Fitting a minibinder to the helix and strand of a blue-light sensor

The surface covered by the binder consisted of a helix bearing both nonpolar and charged side chains, a neighboring beta strand, and a short helical stretch at the end of the chain. It belonged to a Brachymonas denitrificans protein of the BLUF family, the sensors of blue light using FAD. All structures and binding effects described here were computed, and none was measured.

Target sequence: MPLFELLYVSTLAPGHTASVVAPSLKVARERNQCQDVTGLLVFNGERFCQQLEGPRDQVLDIMRSIEQDERHCNIVMLLQRELPERRFADFRLGYATVSESDPLDGLEGRSADDCMRCFLQLEKALDLG

Starting minibinder, 63 residues: GMIRIRIKIKLPGEDFINFDYEVDEDISDEDEIKIIEKAFEKAEELSKENGAPVNVQIRFENV

A model of the two together, with the target as the first chain:
Amino acid sequence: MPLFELLYVSTLAPGHTASVVAPSLKVARERNQCQDVTGLLVFNGERFCQQLEGPRDQVLDIMRSIEQDERHCNIVMLLQRELPERRFADFRLGYATVSESDPLDGLEGRSADDCMRCFLQLEKALDLG
Amino acid sequence: GMIRIRIKIKLPGEDFINFDYEVDEDISDEDEIKIIEKAFEKAEELSKENGAPVNVQIRFENV
Repeated sequence: MPLFELLYVSTLAPGHTASVVAPSLKVARERNQCQDVTGLLVFNGERFCQQLEGPRDQVLDIMRSIEQDERHCNIVMLLQRELPERRFADFRLGYATVSESDPLDGLEGRSADDCMRCFLQLEKALDLG
Repeated sequence: GMIRIRIKIKLPGEDFINFDYEVDEDISDEDEIKIIEKAFEKAEELSKENGAPVNVQIRFENV
């Protein structure tokens, strides 16, 4: 069965703090178990960047729910495409503090391949274990 | 069934500090959220104490 992936960035909506991540992780875990969707959510205290992968209809259905979520705004789709095999075995979260050169801000305007390469480099930097 | 919530907190230049919680897959939404919120609270305390940002990684695994 063909897989589908997407990658987007968004901004934490005014009046919210990092604590919104907890309920978002709960929903993501349930979707992972029920809809066969995996991926990675990165949050740097101000902006979100999320990759989702799985069956096309399930990934798109989740993205519609994400687009309606009032806890973030300014959503920009960086890529949507077929994916030959999963990148992630489960759903994960990364966290990074914003610096003068925010790596999440540099993703817009890049090609799909460049965006994913940068995102995966960021994931490796967060998972230094 | 049981699930494992794996939390790793990393300071710059140091090894990960690990916290694992094994909970029933039927854990309430409120209790799961409390575990995750405590992880971010610990990370903020460590960040303040060390004057540096910290990385937090949270994974969910079937046990």

Each round made several replacements in the parent sequence, meaning the best design so far, and compared the variant with it.

Round 1 introduced P53L+N55K+R59S+F60D in the binder's third strand and the loop before it. The starting design had no reliably predicted position on the target, so the old residues had no assignable partners. The variant ranked about the same, was equally hard to place, and was set aside.

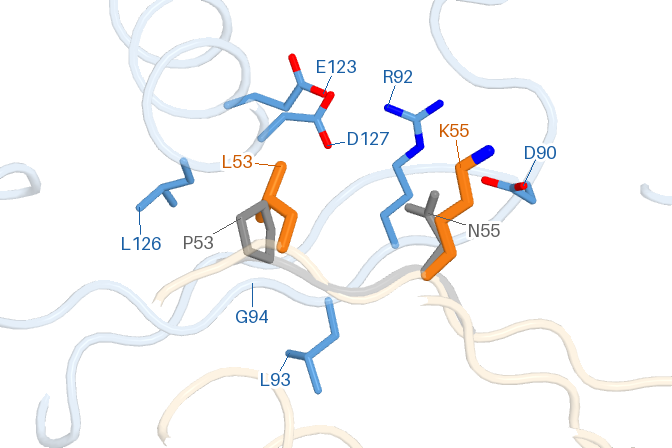
Binder replacements N55K+P53L near target R92, L126 and D127, with the old binder laid onto the new pose; close-ups show old side chains in gray, new ones in orange and target residues in blue. Only one of the repeated predictions is pictured each time, with dashes for its possible hydrogen bonds; only those that persist from model to model count as bonds in the text.

Round 2 tried F16P+R59K, at loop and strand positions whose partners were likewise unknown. Predicted binding was essentially unchanged. Proline restricts the backbone and lysine preserves a positive charge, but together they produced no clear binding mode, and the parent sequence stayed.

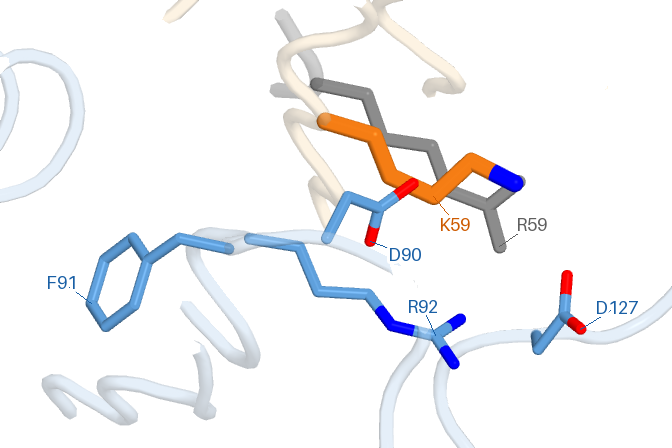
Binder replacement R59K with target D90, F91, R92 and D127.

In round 3, K10R+E32K+E37A+P53R altered the first strand, the helix and a loop of the still unplaced binder. This variant ranked worse. It was considerably more positive in charge, but without a dependable complex, no contact could explain the result.

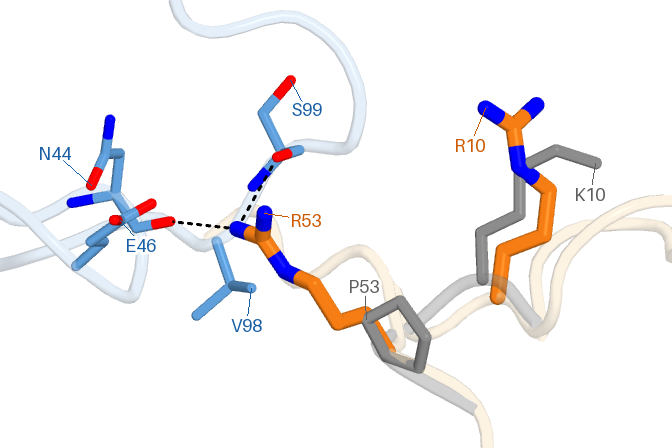
Binder replacements P53R+K10R near target N44, E46, V98 and S99, with the old binder laid onto the new pose.

Round 4 brought I3Q+K10M+F16Y+Q57Y to the first strand, a loop and the third strand, again with no known contacts to start from. The set was computed to be roughly neutral. Placement remained uncertain, and nothing was carried forward.

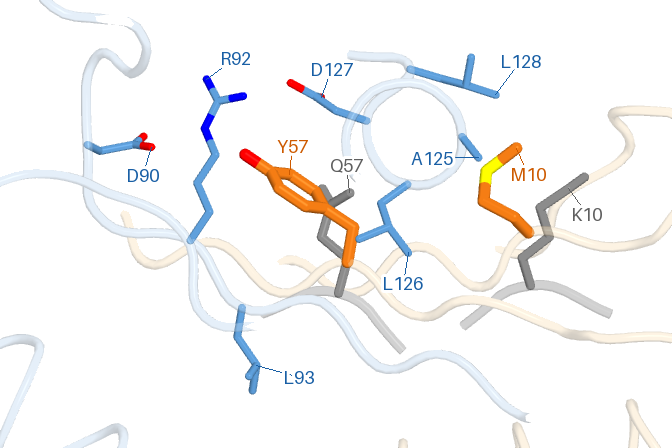
Binder replacements Q57Y+K10M with target R92, L93, L126, D127 and L128.

Round 5 combined E25V+K48E+V54A+Q57L, changing two loop residues, a helix lysine and a third-strand glutamine, none with a defined partner. The result was a predicted gain, and this variant became the parent sequence. The binder now had a definite pose. Its A54 hydrogen-bonded through the backbone to target T97, L57 rested against target D127, and V25 grazed target R29, while E48 made no lasting contact. Leucine and the smaller alanine may have helped the third strand settle beside the target, although no single replacement could be credited.

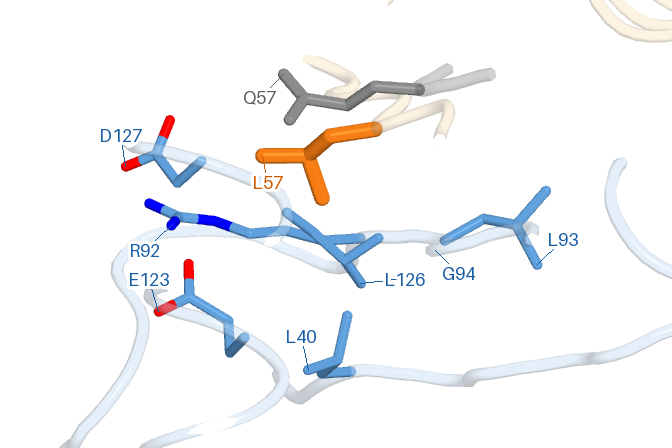
Binder replacement Q57L among target R92, L93, G94, L126 and D127.

Round 6 tested E32R+E44D+R59V. Binder E32 had lain against target K26 and formed a salt bridge with R29, close to the like-charged E30. Binder E44 had hydrogen-bonded to target Y95 and touched T97, and binder R59 had paired with target D90 while lying against R92. A large predicted loss followed, and the pose became uncertain. Reversing one salt-bridging charge, removing another and shortening a hydrogen-bonding side chain could each have contributed.

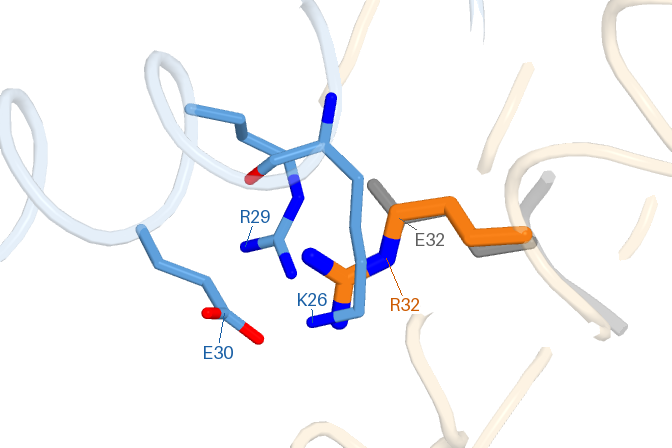
Binder replacement E32R beside target K26, R29 and E30, with the variant laid onto the earlier pose.

Round 7 made D29E+E44L+S47D along the binder helix, where D29 had formed a salt bridge with target K26, and E44 and S47 had hydrogen-bonded to target Y95 and T97, respectively. The ranking hardly moved, so the parent sequence stayed. Those polar bonds disappeared, as did a bond from binder A54 to target T97. Binder E29 still touched target K26, and binder E32 took over the salt bridge. That exchange may have compensated, and the lost hydrogen bonds appeared dispensable.

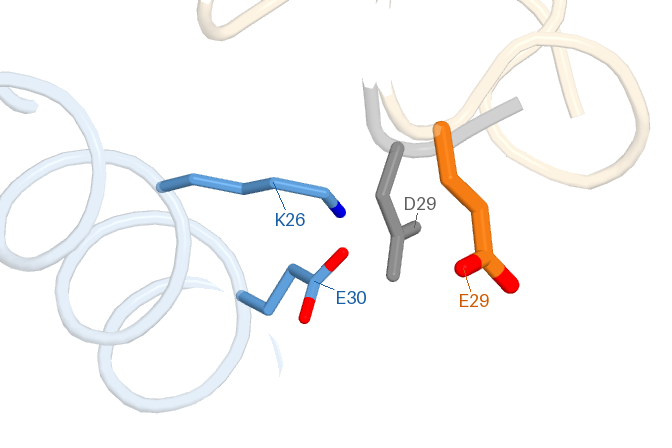
Binder replacement D29E with target K26 and E30.

Round 8 applied F16M+A43I+L57Q+F60A. Binder F16 had covered target D127, L128 and G129, A43 had brushed target T97, L57 had met target D127, and F60 had leaned on target L25 and R29. The combination was computed to be unfavorable and could not be placed reliably. Removing two aromatic rings and a leucine probably cost nonpolar packing.

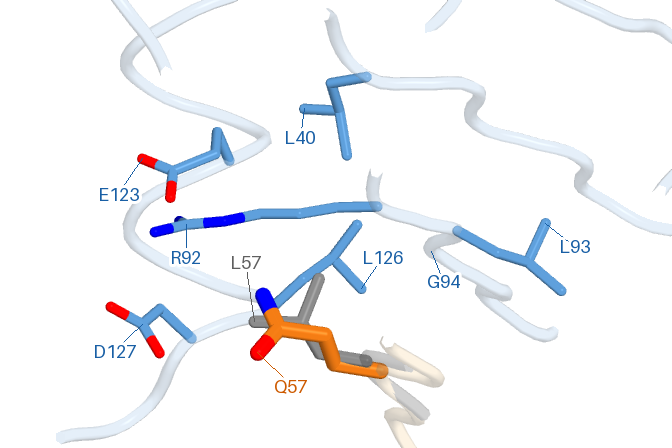
Binder replacement L57Q among target R92, L93, G94, L126 and D127.

Round 9 placed F40L+K42L in the binder helix. F40 had contacted the hydrophobic target residues V21, L93 and Y95, whereas K42 had no persistent partner on the target. The variant ranked better and became the parent sequence. Binder L40 still reached target V21 and Y95, and L42 stayed out of the interface. Leucine might have fitted this patch more easily or supported the helix, but the contacts alone did not explain the improvement.

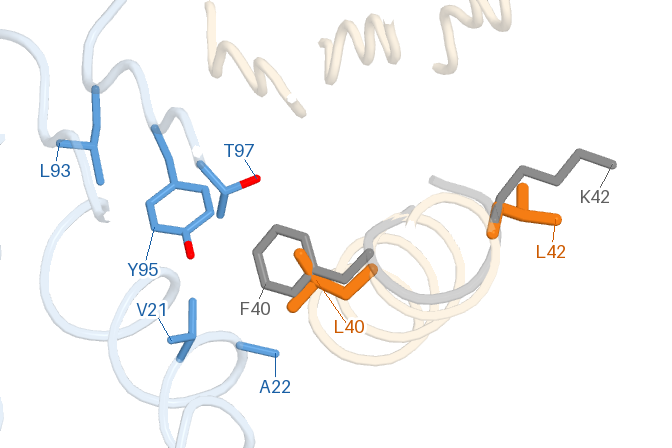
Binder replacements F40L+K42L with target V21, A22, L93, Y95 and T97.

Round 10 introduced L40Y+N55T+L57R+R59E. Binder L40 had sat against target V21 and Y95, while N55, L57 and R59 had touched target L126, D127 and, lightly, F91, respectively. The variant ranked far worse, with no trustworthy pose. Tyrosine may have been too bulky or polar for the patch, and the new strand charges may have been misplaced. Putting arginine at a position that had faced an aspartate did not rescue the set.

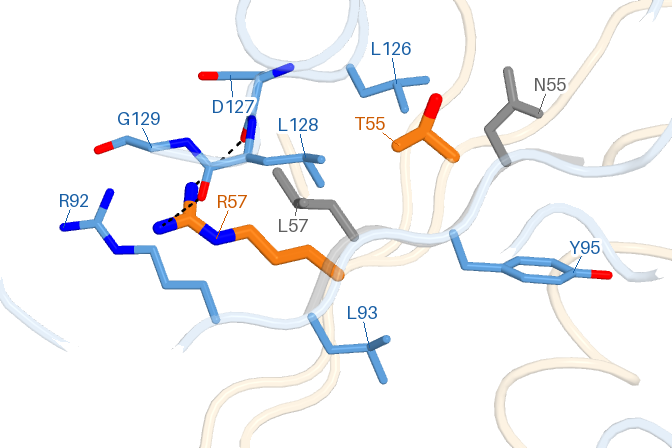
Binder replacements L57R+N55T near target R92, Y95, L126 and D127.

Round 11 tried K8T+F16I+L40V+N55D. Binder K8 had held target D127 by a salt bridge and a hydrogen bond to its backbone, and F16 had skimmed target L128; L40 and N55 had the partners just described. The predicted loss was large. Binder T8 and I16 touched target L128, V40 retained only target Y95, and D55 met target A96 and L126. Binder I3 and I33 also lost their contacts with target R29 and K26. The missing lysine bonds and the shorter reach of valine were plausible causes.

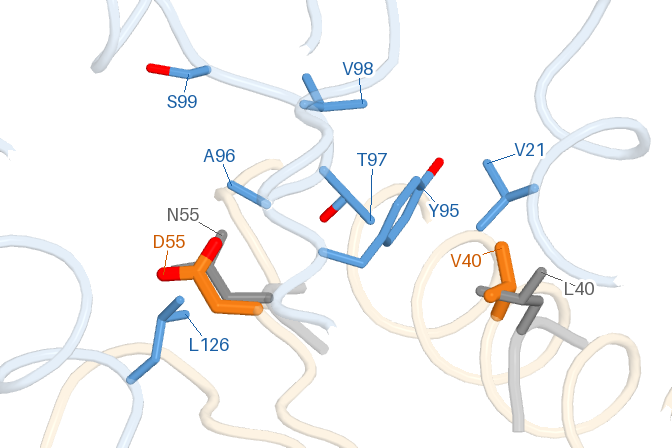
Binder replacements N55D+L40V with target V21, Y95, A96 and L126.

Round 12 paired I3M+R59K, where binder I3 had rested on target R29 and R59 had only just reached target F91. The pair was computed to be unfavorable. Binder M3 kept its partner, and K59 formed a salt bridge with target D127 but lay against the positive R92. Elsewhere, binder I58 gained contact with target L25, and N62 lost its hydrogen bond to target Q33. Repulsion and the lost bond may have outweighed the new contacts.

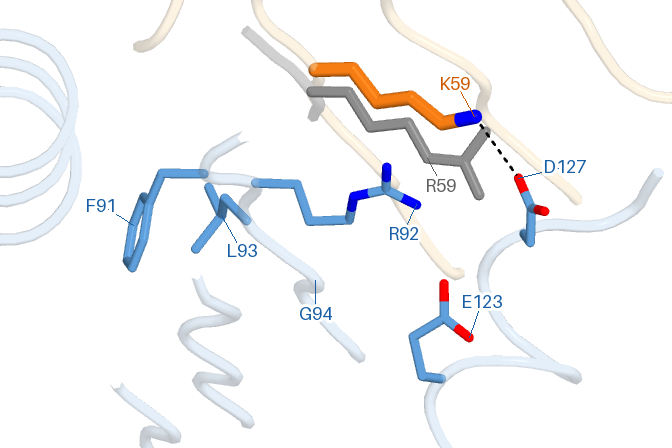
Binder replacement R59K near target F91, R92, E123 and D127.

Round 13 made N50H+E61M+N62D. Binder N50, in the helix, had no regular target contact. On the third strand, E61 had pressed against the similarly negative target D90, and N62 had hydrogen-bonded to target Q33. A large predicted gain made this variant the parent sequence. Binder M61 now lay against target F91, D62 formed a salt bridge with target R92, and H50 remained unengaged. The likely explanation was that nonpolar packing replaced a repulsion while the negative charge moved next to a positive partner, though these effects were not separated.

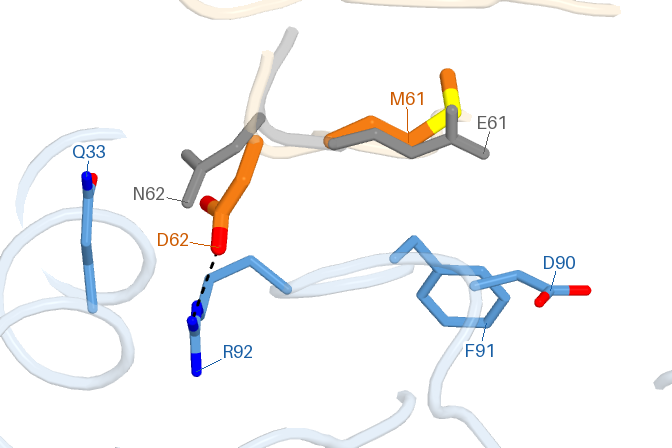
Binder replacements E61M+N62D with target Q33, D90, F91 and R92.

Round 14 tested F60Y+D62E. Binder F60 had nestled against target L25, R29 and L93, with backbone hydrogen bonds to R92 and L93, and binder D62 had paired with target R92. The variant was computed to be strongly unfavorable. Binder Y60 kept only its packing with target L25 and R29, and E62 found no stable partner. Binder V56 lost its bonds to target T97 and I33 left target K26, although R59 regained target D90. An extra hydroxyl or methylene group may have been enough to disturb the pairing of the strands.

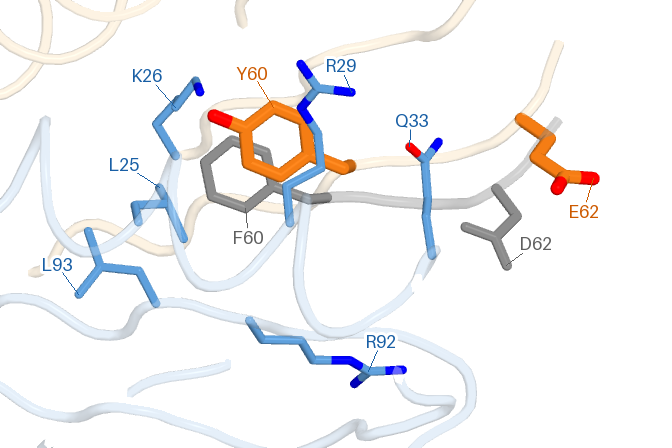
Binder replacements F60Y+D62E near target L25, R29, R92 and L93.

Round 15 combined E32N+I33Y+I58K+M61W. In the binder helix, E32 had engaged target K26 and R29, and I33 had touched target P23 and K26. In the strand, I58 had packed and backbone-bonded with target Y95, and M61 had met target F91. The variant ranked far worse and lacked a credible pose. Charge removal, added bulk and a lysine at a nonpolar contact could all have disrupted the fit.

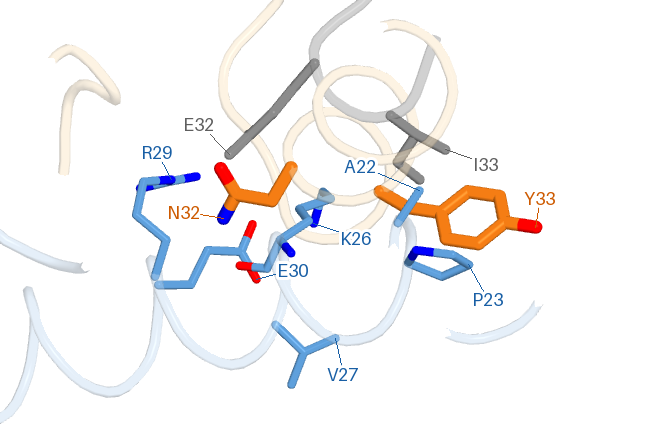
Binder replacements I33Y+E32N near target P23, K26 and R29, with the variant laid onto the earlier pose.

Round 16 applied E32D+F60W to the binder glutamate that bridged to target R29 and the phenylalanine seated on target L25, R29 and L93. It brought a large predicted loss. Binder W60 kept the old contacts and added target G94 and Y95, and binder R6 and K8 gained bonds near the target's end. Binder D32 kept its salt bridge, but it and D29 both lost target K26, and I3 lost target R29. The shorter acid or larger ring may have loosened the hold on the target helix, at a cost the added contacts did not repay.

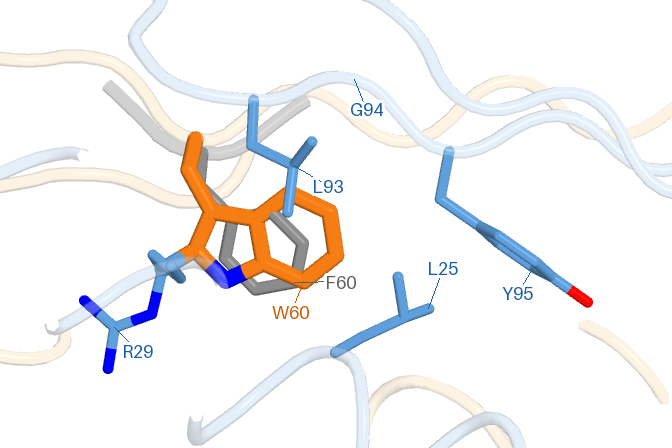
Binder replacement F60W among target L25, R29, L93, G94 and Y95.

Round 17 introduced E32F+I33S at binder residues that had both touched target K26, with E32 also bridging to target R29 and I33 meeting target P23. This pair ranked far worse. Binder F32 lay against target L25 and K26, and S33 made only glancing contact with target A22 and P23. The aromatic packing apparently could not make up for losing the salt bridge and the isoleucine's bulk.

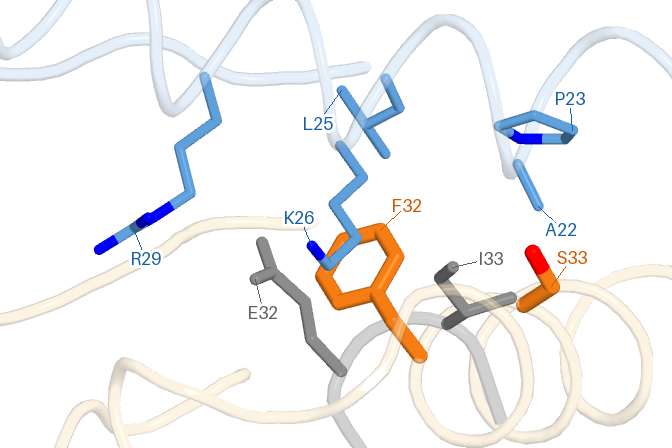
Binder replacements E32F+I33S with target A22, P23, L25, K26 and R29.

The best design overall came from round 13 and ranked far better than the start, with a confidently predicted interface. It carried E25V+K48E+V54A+Q57L, F40L+K42L and N50H+E61M+N62D.

Final sequence: GMIRIRIKIKLPGEDFINFDYEVDVDISDEDEIKIIEKALELAEELSEEHGAPANVLIRFMDV

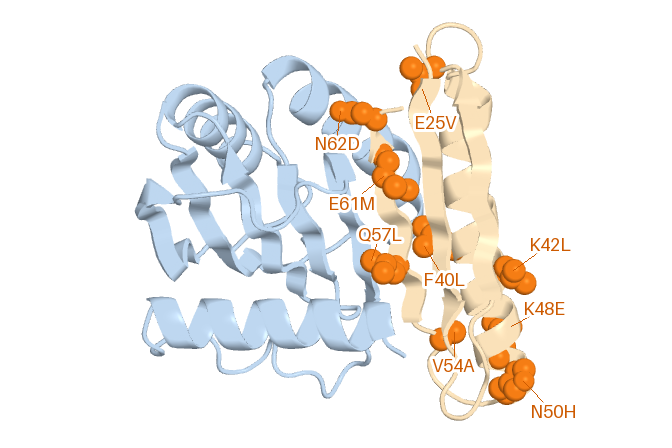
The whole final complex, with the target in pale blue, the binder in pale orange and side chains that differ from the start as orange spheres.

The predictions favored a binder strand paired with the target strand, with backbone bonds from binder V56, I58 and F60 to target T97, Y95, L93 and R92. Along that binder strand, they favored leucine at 57, phenylalanine at 60 between the target's helix and strand, methionine at 61 against target F91, and aspartate at 62 facing target R92. Positive side chains at binder 8 and 59 complemented target D127, and binder F16 covered the target's chain end. On the binder helix, the preferred pattern was acids at 29 and 32 facing target K26 and R29, with glutamate's reach at 32, and medium-sized aliphatic residues at 33, 36 and 40 over target V21, A22, P23 and L25.

Because replacements always came in groups, these preferences remained inferences. The predictions argued against an acid at binder 61 beside target D90, larger rings at binder 60, a longer acid at 62, and giving up the charge at 32 or the aliphatic packing at 33.